The starting design is an antibody Fv set against a 4Fe-4S ferredoxin, an iron-sulfur binding domain protein from Bacillota. All structures here, and the effect of every swap, are computed rather than measured.

Target: MGSVTFREERCKGCGLCVQFCPKKIIVLGSHFNSLGFHPAMVANGAQCTGCAVCAWMCPDLVIEVAKVQRPTARRESIAF

Starting design: VH: EVQLVESGGSVVQPGRALRLSCAASGITFSSYPMYWVRQAPGKGLEWLGYIYYGGGTAYYADSVKGRFTISRDNSKNTLYLQMNSLRIEDTAVYYCAKFKYYGSDDYYNSGVWGQGTTVTVSS VL: QSVLTQPRSVSGSPGQSVTISCTGTSSDPRLFRFVSWYQQHPGKAPKFMIYDVSKRASGVPDRFSGSKSGNTASLIISGLQAEDEADYYCSSYARGGRIVFGGGTQLTVL

Predicted structure:
């Protein structure tokens, strides 16, 4: 399971992340960002595997990816 | 059927400018980043750059940055390469290309090369 | 920026198999996610043969196959035929969507 965050204000709409996402969960939004482009965004974050292909392809440093390791069970166990 | 056809290659003197065109058919042209690649005589393939699908921004190889400009007109399904300050080492066949790998649901999994247009820079 | 290294030439006899390697100078496994292979006959444009490491492009015979292991991708041509005599290039996607090409391999069919 992975987590992906888009810094939409940096995106110039190159489309590479849309093209290369193996899960096809990235789309270009219908809105404009402050740069005047349709930014990339996650359509279905639950399917993200954390592979970071999108971050590798991004020429504008828009995308951060992390792998989520047992996101609740380990932390909640420690707190209890 | 997807086709890419380059045109505009010619013989020019060093320091001059030249504009190449690449006409696309059989694809939704506006949906794809587009690439320029060149091949000097007897040499390998050299990536030159690509242009974002909307046409506002392009990314260039260091060898041509500042001299070449990639543009596109999505209403005409045409990609352009403006080459300024041409040098003898820019002599090559110039290809446009659609390069890609998609995730599992993309119907356009293979790339397409144009047939190339020849630019010769000589005094 | 990564360099992809290919042997300058390889040769084989009709009916045999040959392997053309494409090795990255970087150990970064991300460089080898999307390896493609191209065939180029003299005076012709390159033709896509293999994309995504191992997937054949439309119309490519099944005697062409691709694989990778570590930082090396391979194009395997079995049942070698005279028309396979050509130059072969690999490519990969470097960071930022740049394309890196190998130097090319000349295949001779003896």
């Amino acid at each position: 399971m992975g987590s992906v965050t888009f810094r939409e204000e940096r995106c110039k709409g190159c489309g590479l992340c849309v093209q290369f996402c193996p899960k096809k969960i990235i789309v270009l939004g219908s809105h404009f960002n402050s740069l005047g482009f349709h930014p990339a965004m996650v359509a279905n974050g639950a399917q993200c595997t954390g592979c970071a292909v999108c971050a590798w392809m991004c020429p504008d440093l828009v995308i951060e990816v992390a792998k989520v390791q047992r996101p609740t069970a380990r932390r909640e166990s420690i707190a209890f | 059927e997807v086709q890419l056809v380059e045109s505009g290659g010619s013989v020019v003197q060093p320091g001059r400018a030249l504009r190449l065109s690449c006409a696309a058919s059989g694809i939704t042209f506006s949906s794809y980043p587009m690439y320029w690649v060149r091949q000097a005589p007897g040499k390998g393939l050299e990536w030159l750059g690509y242009i974002y699908y909307g046409g506002g921004t392009a990314y260039y190889a260091d060898s041509v940055k500042g001299r070449f400009t990639i543009s596109r007109d999505n209403s005409k399904n045409t990609l352009y390469l403006q080459m300024n300050s041409l040098r003898i080492e820019d002599t090559a066949v110039y290809y446009c290309a659609k390069f890609k790998y998609y995730g599992s649901d993309d119907y356009y999994n293979s790339g397409v090369w144009g047939q190339g247009t020849t630019v010769t820079v000589s005094s | 920026q990564s360099v992809l290294t290919q042997p300058r030439s390889v040769s084989g006899s009709p009916g045999q198999s040959v392997t053309i390697s494409c090795t990255g100078t970087s150990s970064d496994p991300r460089l080898f996610r999307f390896v493609s292979w191209y065939q180029q006959h003299p005076g012709k444009a390159p033709k896509f043969m293999i994309y995504d490491v191992s997937k054949r492009a439309s119309g490519v015979p099944d005697r062409f196959s691709g694989s990778k292991s570590g930082n090396t991708a391979s194009l395997i041509i079995s049942g070698l035929q005279a028309e396979d005599e050509a130059d072969y290039y690999c490519s990969s996607y470097a960071r930022g969507g740049r394309i890196v090409f190998g130097g090319g391999t000349q295949l001779t069919v003896l």

Numbering is sequential along each chain. Binder residues carry VH or VL, and numbered residues without either belong to the target.

VH covers one side of the site, with VH P33 and VH Y50 on L16, VH Y52 on C14, and VH S31 and VH Y102 at Q19. VL covers a hydrophobic patch made of F20, V53, W56 and M57, and its CDR-L3 backbone forms hydrogen bonds to the last two. Each design is compared with its parent, the best design so far, which at first is this one.

The first design makes the swap VH Y101N in CDR-H3, where the tyrosine only grazes Q19. It is predicted to be harmless, and the parent stays. The asparagine hydrogen bonds to Q19 and lies against both Q19 and F20. A small amide seems to suit the neighbouring glutamine, though the added contact brings no net benefit here.

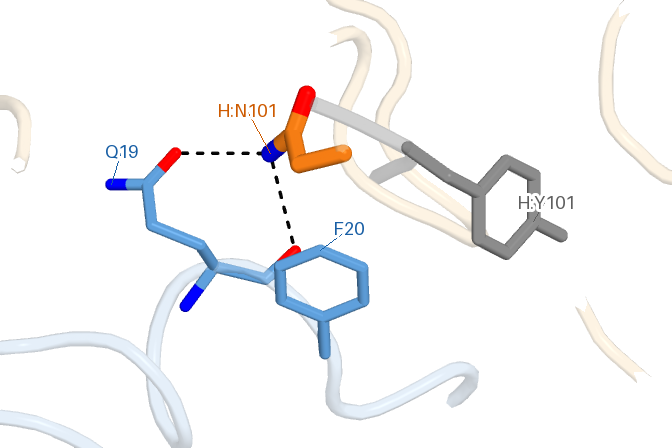
VH Y101N beside Q19 and F20, with the old side chain gray, the new one orange and target residues blue. Only one of the repeated predictions is pictured each time, with dashes for its possible hydrogen bonds; some don't hold up in repeat predictions, and the text doesn't count them.

Next door, VH K100F replaces a lysine that brushes Q19 and F20. The prediction is essentially unchanged, and the swap is not kept. The phenylalanine only skims F20, which suggests that neither a charge nor a ring engages the target much from this position.

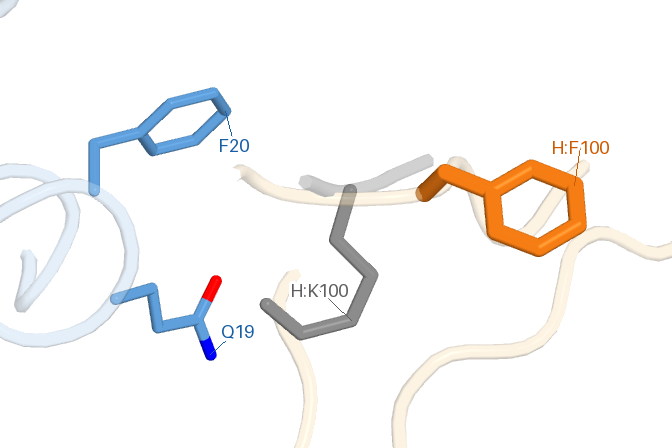
VH K100F with target Q19 and F20.

In CDR-L3, VL R95V replaces an arginine that rests against W56. This is predicted to be very harmful. No reliable pose emerges, so the valine's contacts cannot be described. Arginine can lay its long chain and flat, charged tip along a tryptophan ring, and a short, branched valine probably cannot stand in for it.

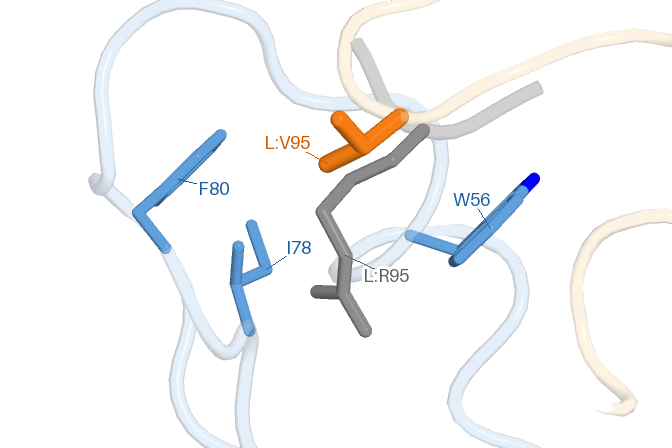
VL R95V with target W56, I78 and F80.

VH S104P alters a CDR-H3 serine that has no consistent contact with the target. The swap is predicted to be harmless and is left behind. Proline makes no lasting contact either, so the loop appears to accept a stiffer backbone here without profiting from it.

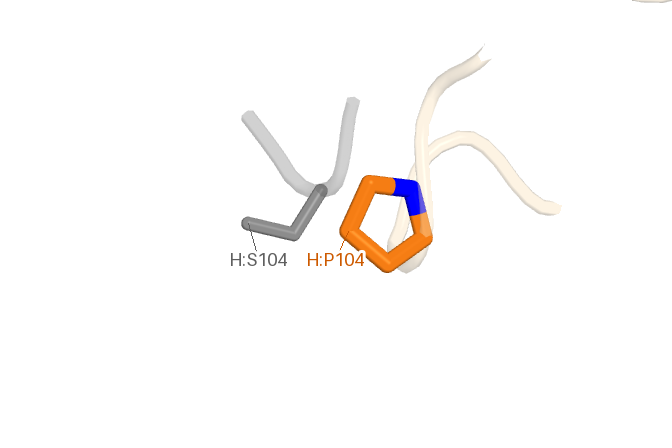
VH S104P, with the old binder laid onto the new pose and no target residue near enough to draw.

VL Y93L changes the CDR-L3 tyrosine that sits on F20 and M57 and hydrogen bonds to W56 through its backbone. The predicted effect is harmful. Leucine still reaches F20 and M57, but the bond to W56 goes, as does the backbone bond between VL G97 and M57. A flat aromatic ring probably fits against the phenylalanine and methionine better than a branched side chain, and may help seat the loop.

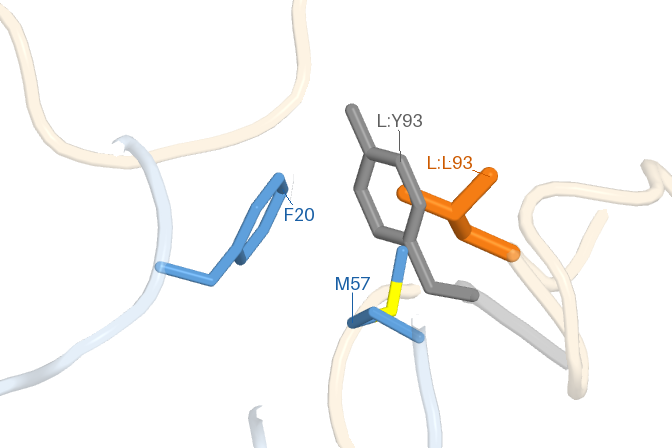
VL Y93L with target F20 and M57.

The design VH G103W/VL Y93L repeats that swap over F20 and M57 and also changes a CDR-H3 glycine that lightly touches Q19 and C21. The pair is predicted to be harmful. The tryptophan lies against Q19 and K24, with a backbone hydrogen bond to K24. The leucine holds only F20, and VL G97 again loses its bond to M57. The leucine could account for the decline, leaving the tryptophan's own effect unknown.

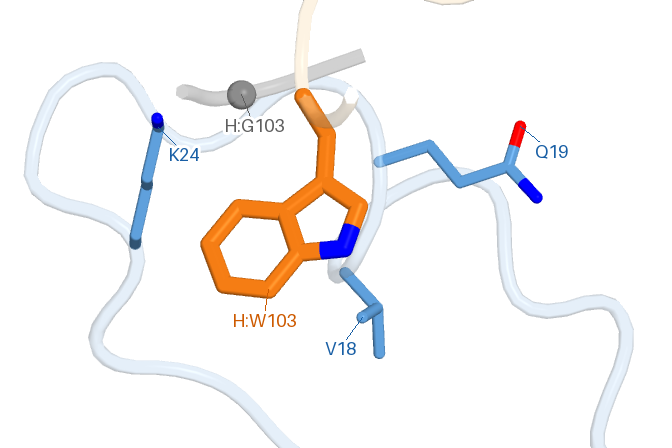
VH G103W with target V18, Q19 and K24, the old binder laid onto the new pose.

In CDR-H1, VH S31T adds a methyl group to a serine whose backbone hydrogen bonds to Q19. It is predicted to be harmless, and the parent is unchanged. The threonine loses the bond and only brushes Q19, so that bond seems to contribute little.

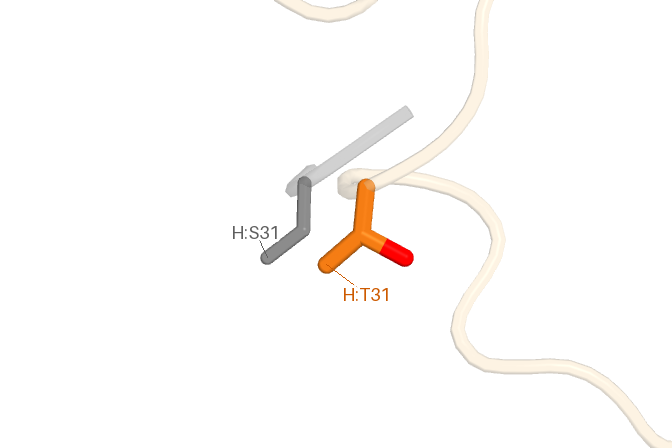
VH S31T, with no target residue near enough to draw.

In the same loop, VH P33I replaces a proline that rests on L16. This swap is predicted to be helpful, and the design becomes the parent. Isoleucine covers G15 as well as L16. In CDR-H2, VH Y52 now reaches D60 and VH Y53 forms a backbone-to-backbone hydrogen bond with C14. The larger hydrophobic side chain, or release from proline's rigid backbone, may let VH settle more closely on the stretch from C14 to L16.

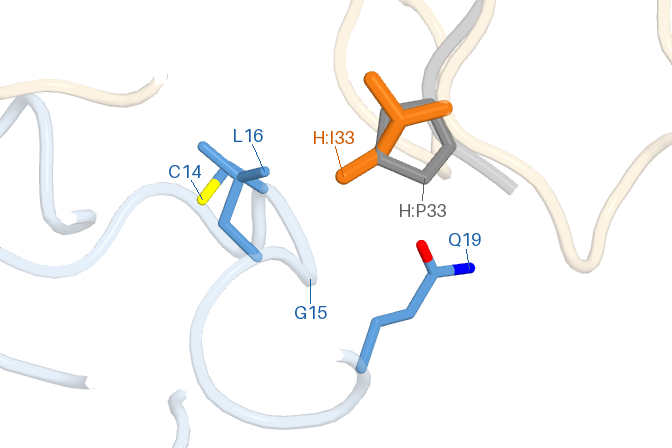
VH P33I with target C14, G15, L16 and Q19.

VL G96W puts a large ring on a CDR-L3 glycine whose backbone pairs with that of W56. The swap is predicted to be harmless but is not carried forward. Tryptophan keeps the bond and adds contact with P59, while the hydrogen bonds from VL R33 to C51 and from VL Y93 to W56 disappear. There is evidently room for bulk, but the gain and losses may cancel.

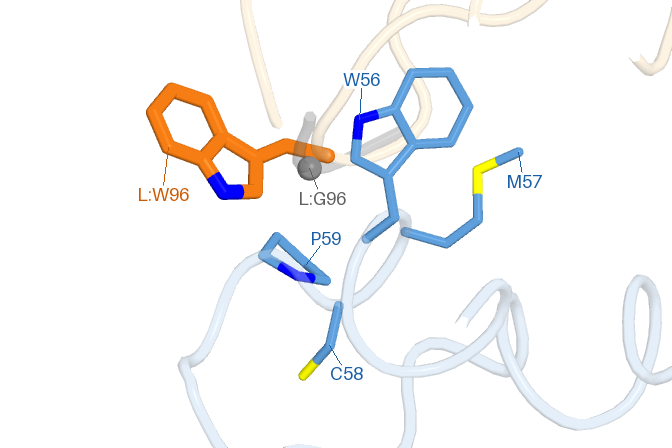
VL G96W with target W56, M57, C58 and P59.

VH Y101N/G103S changes two CDR-H3 residues: a tyrosine that in this parent lies against Q19, and a glycine that grazes K24. Together they are predicted to be helpful, and both join VH P33I in the new parent. Their own contacts hardly change, but VH F99 now settles on L16 and F20, and VH I33 reaches Q19. VH Y102 leaves P22, VL F34 leaves M57, and VL R33 loses its bond to C51.

The benefit may come from a shift of the loop that brings VH F99 onto hydrophobic surface. VH Y101N was neutral on the earlier parent and VH G103S is untested alone, so neither can take the credit.

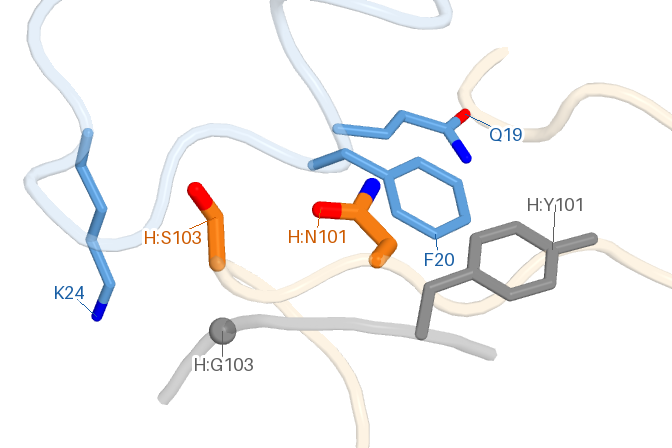
VH Y101N/G103S with target Q19, F20 and K24.

VH Y32R/VL Y93L replaces a CDR-H1 tyrosine that skims Q19, along with the CDR-L3 tyrosine on F20 and M57. The combination is predicted to be harmful. Arginine likewise only skims Q19, and this time leucine retains both contacts and the backbone bond to W56. VH Y53 gains contact with C14 and G15, but VH F99 lifts off L16 and F20, and VL R30 loses a bond to A52. The missing ring at VL 93 is again a suspect, although the arginine may contribute.

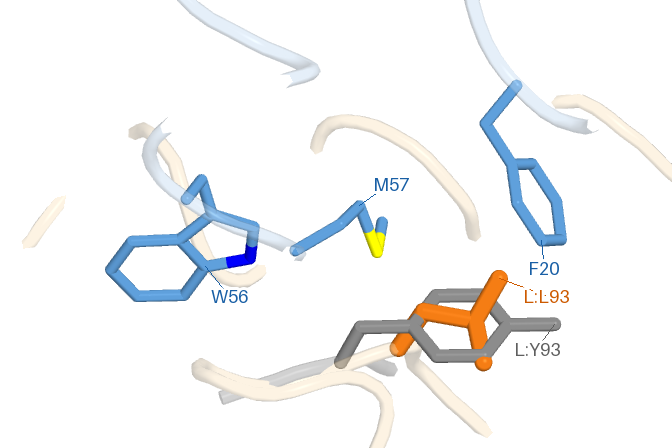
VL Y93L with target F20, W56 and M57.

VL R30Y/A94Q changes two neighbours of W56. The CDR-L1 arginine lies on A52 and W56 and hydrogen bonds to the A52 backbone, while the CDR-L3 alanine just brushes W56. The predicted result is harmful. Tyrosine stays on W56 but bonds to the C51 backbone instead, glutamine remains peripheral, and VH F99 loses L16 and F20. New VH contacts at K12, G13 and V18 suggest a shift across the site, perhaps because a rigid ring cannot follow the arginine's path. The two effects cannot be separated.

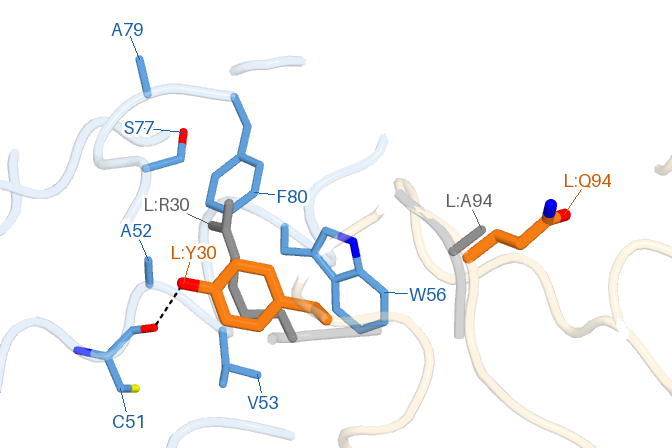
VL R30Y/A94Q with nearby target residues, including C51, A52, V53 and W56.

VH Y50F/VL S27N removes the hydroxyl from a CDR-H2 tyrosine on L16 and changes a CDR-L1 serine with no regular contact. These swaps are predicted to be harmless, and neither is kept. Phenylalanine still rests on L16, and the asparagine stays clear of the target. VH Y52 trades K12 and P59 for G13, G15 and L28, while VH I33 leaves G15. The hydroxyl appears dispensable, as might be expected against a leucine.

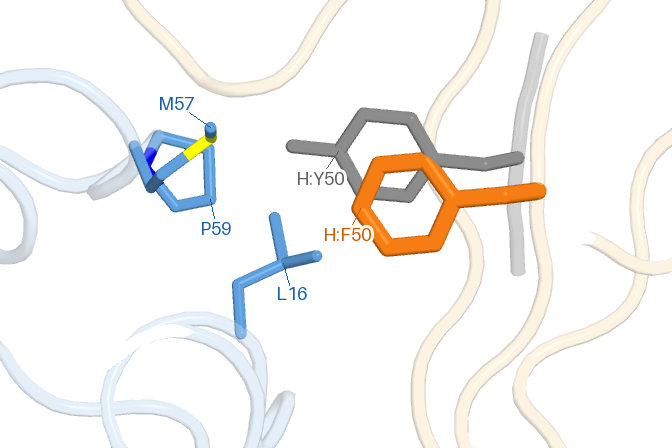
VH Y50F with target L16, M57 and P59.

VH Y52L/VL L31Y replaces a CDR-H2 tyrosine that spans K12, C14, P59 and D60, with a hydrogen bond to D60, and a CDR-L1 leucine on W56. The pair is predicted to be harmful. The new leucine touches only C14, while the new tyrosine remains on W56. VH Y59 takes over the bond to D60, but VH Y53 loses its backbone bond to C14 and VH F99 leaves L16. Losing the ring at VH 52 or crowding W56 could each be responsible.

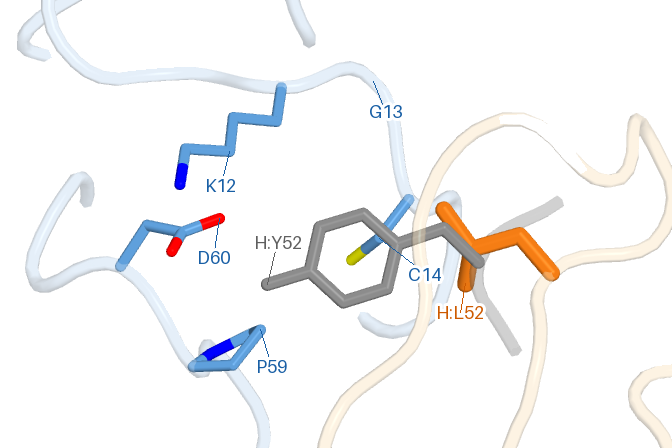
VH Y52L with target K12, G13, C14, P59 and D60.

In VH S103E/VL D28W, the outgoing residues are a CDR-H3 serine that grazes K24 and a CDR-L1 aspartate that sits against W56. The change is predicted to be harmful. Neither replacement holds a contact with the target, so the glutamate makes no salt bridge to K24 and the tryptophan does not stack on W56. VH F99 also loses L16 and F20, and VL R30 loses its bond to A52. Complementary chemistry probably counts for little when the side chain is poorly placed to use it.

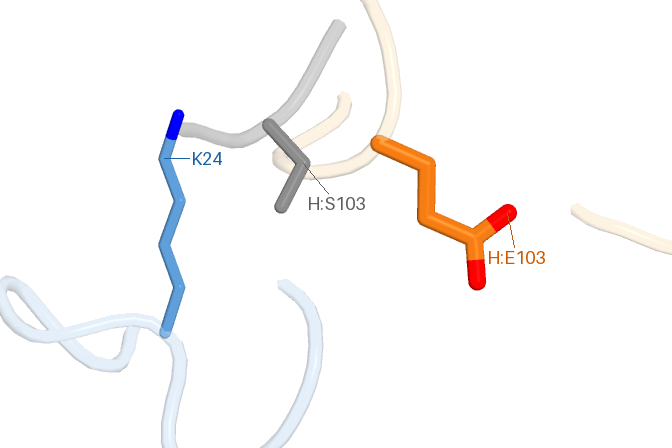
VH S103E with target K24.

VH Y50M/VL L31F changes the CDR-H2 tyrosine on L16 and the CDR-L1 leucine on W56. These swaps are predicted to be harmful together. Both new residues keep the same partners, and VH Y59 and VL R30 gain contacts with D60 and V53 respectively. However, VH I33 slips from G15 and Q19, and VH Y53 loses its backbone bond to C14. The direct contacts do not explain the result, though either swap might disturb how VH sits.

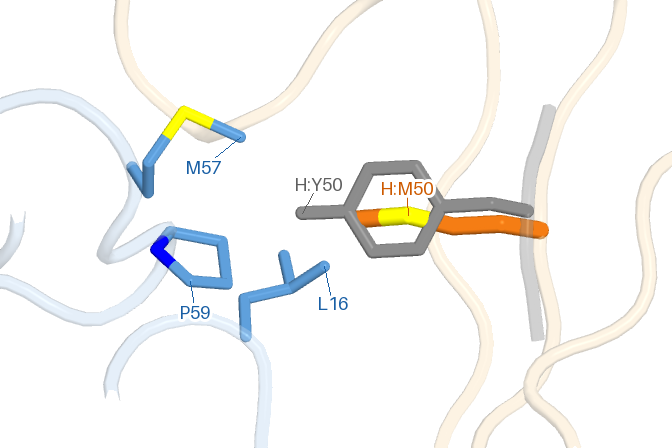
VH Y50M with target L16, M57 and P59.

VH Y52F/VL Y93F strips the hydroxyl from two tyrosines. The first spans K12, C14, P59 and D60 and hydrogen bonds to D60, and the second lies on F20 and M57 with a backbone bond to W56. The pair is predicted to be helpful, and the design becomes the parent.

VH F52 now rests on C14 and L16, while VL F93 keeps the tyrosine's contacts. VH T57 hydrogen bonds to the K12 backbone and VH Y59 to D60, although VH I33 loosens from G15, L16 and Q19. Plain rings may suit these nonpolar surfaces, with neighbours taking up the polar contacts. Neither swap is tested alone.

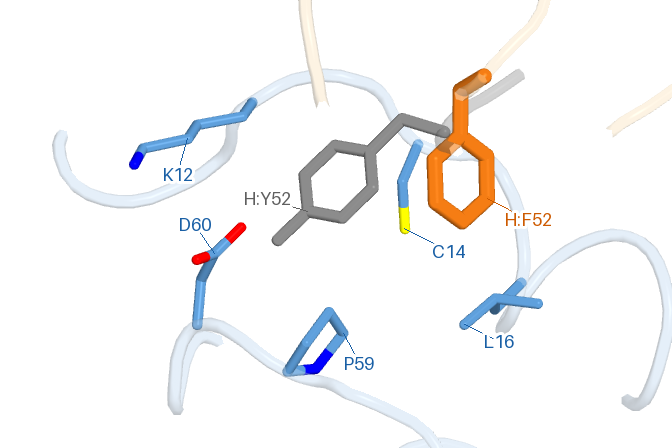
VH Y52F with target K12, C14, L16, P59 and D60.

VH I33L/VL R95Y changes the CDR-H1 isoleucine, now only brushing L16 and Q19, and the CDR-L3 arginine on W56. The outcome is predicted to be very harmful, and the parent stays. Leucine lies against L16, as does VH Y50, and the new tyrosine touches W56 and L61. Meanwhile VH Y102 and VH S103 lose contacts with Q19. These changes do not explain so large a drop. Given the result for VL R95V, losing the arginine is the likelier cause, though this design does not isolate it.

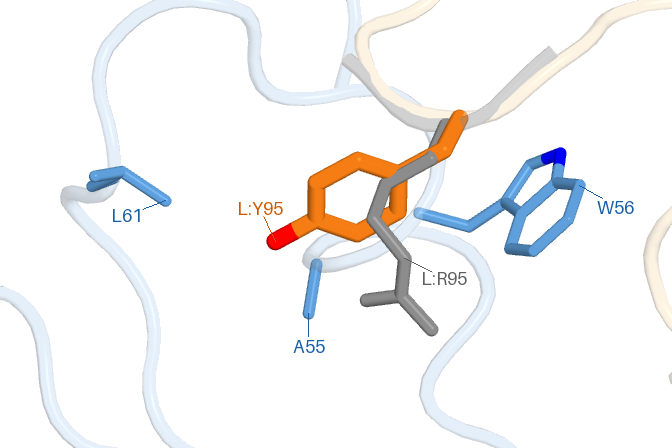
VL R95Y with target A55, W56 and L61.

The best design overall carries VH P33I/Y52F/Y101N/G103S and VL Y93F. Together these swaps are predicted to be very helpful relative to the start, and the interface is modelled with confidence.

Final design: VH: EVQLVESGGSVVQPGRALRLSCAASGITFSSYIMYWVRQAPGKGLEWLGYIFYGGGTAYYADSVKGRFTISRDNSKNTLYLQMNSLRIEDTAVYYCAKFKNYSSDDYYNSGVWGQGTTVTVSS VL: QSVLTQPRSVSGSPGQSVTISCTGTSSDPRLFRFVSWYQQHPGKAPKFMIYDVSKRASGVPDRFSGSKSGNTASLIISGLQAEDEADYYCSSFARGGRIVFGGGTQLTVL

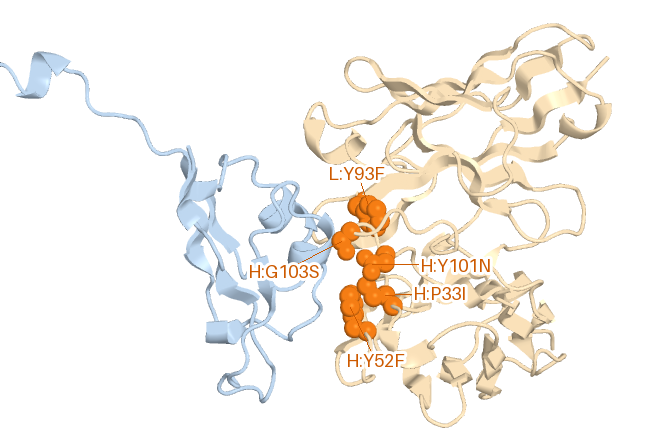
The whole final complex, with the target pale blue, the binder pale orange and side chains that differ from the start as orange spheres.

The predictions favor a binder that surrounds W56 and covers the hydrophobic surface of L16, F20, V53 and M57. Around W56, they favor keeping arginine at VL 95 above all, along with VL D28, VL R30, VL L31 and the backbone hydrogen bonds from CDR-L3. VL F34 covers F20 and V53, and VL 93 does best with an aromatic ring on F20 and M57.

On the VH side, the favored combination has isoleucine at VH 33, phenylalanine at VH 52 against C14 and L16, and small polar residues at VH 101 and VH 103, with VH F99 lying across L16 and F20. Polar groups take the edges, with VH T57 at K12, VH Y59 at D60, and VH Y53 and the VH Y102 backbone at Q19.

The predictions argue against leucine at VL 93 and against replacing VL R95. New aromatic residues at VL 28, VL 30 or VL 31 also look unpromising, as do nonaromatic ones at VH 50 or VH 52, though that evidence comes only from paired swaps. VH 31, VH 100, VH 104 and VL 96 tolerate the swaps tried without gaining from them. An extra contact at the swapped position is a poor guide by itself, and is best weighed against what happens across the rest of the interface.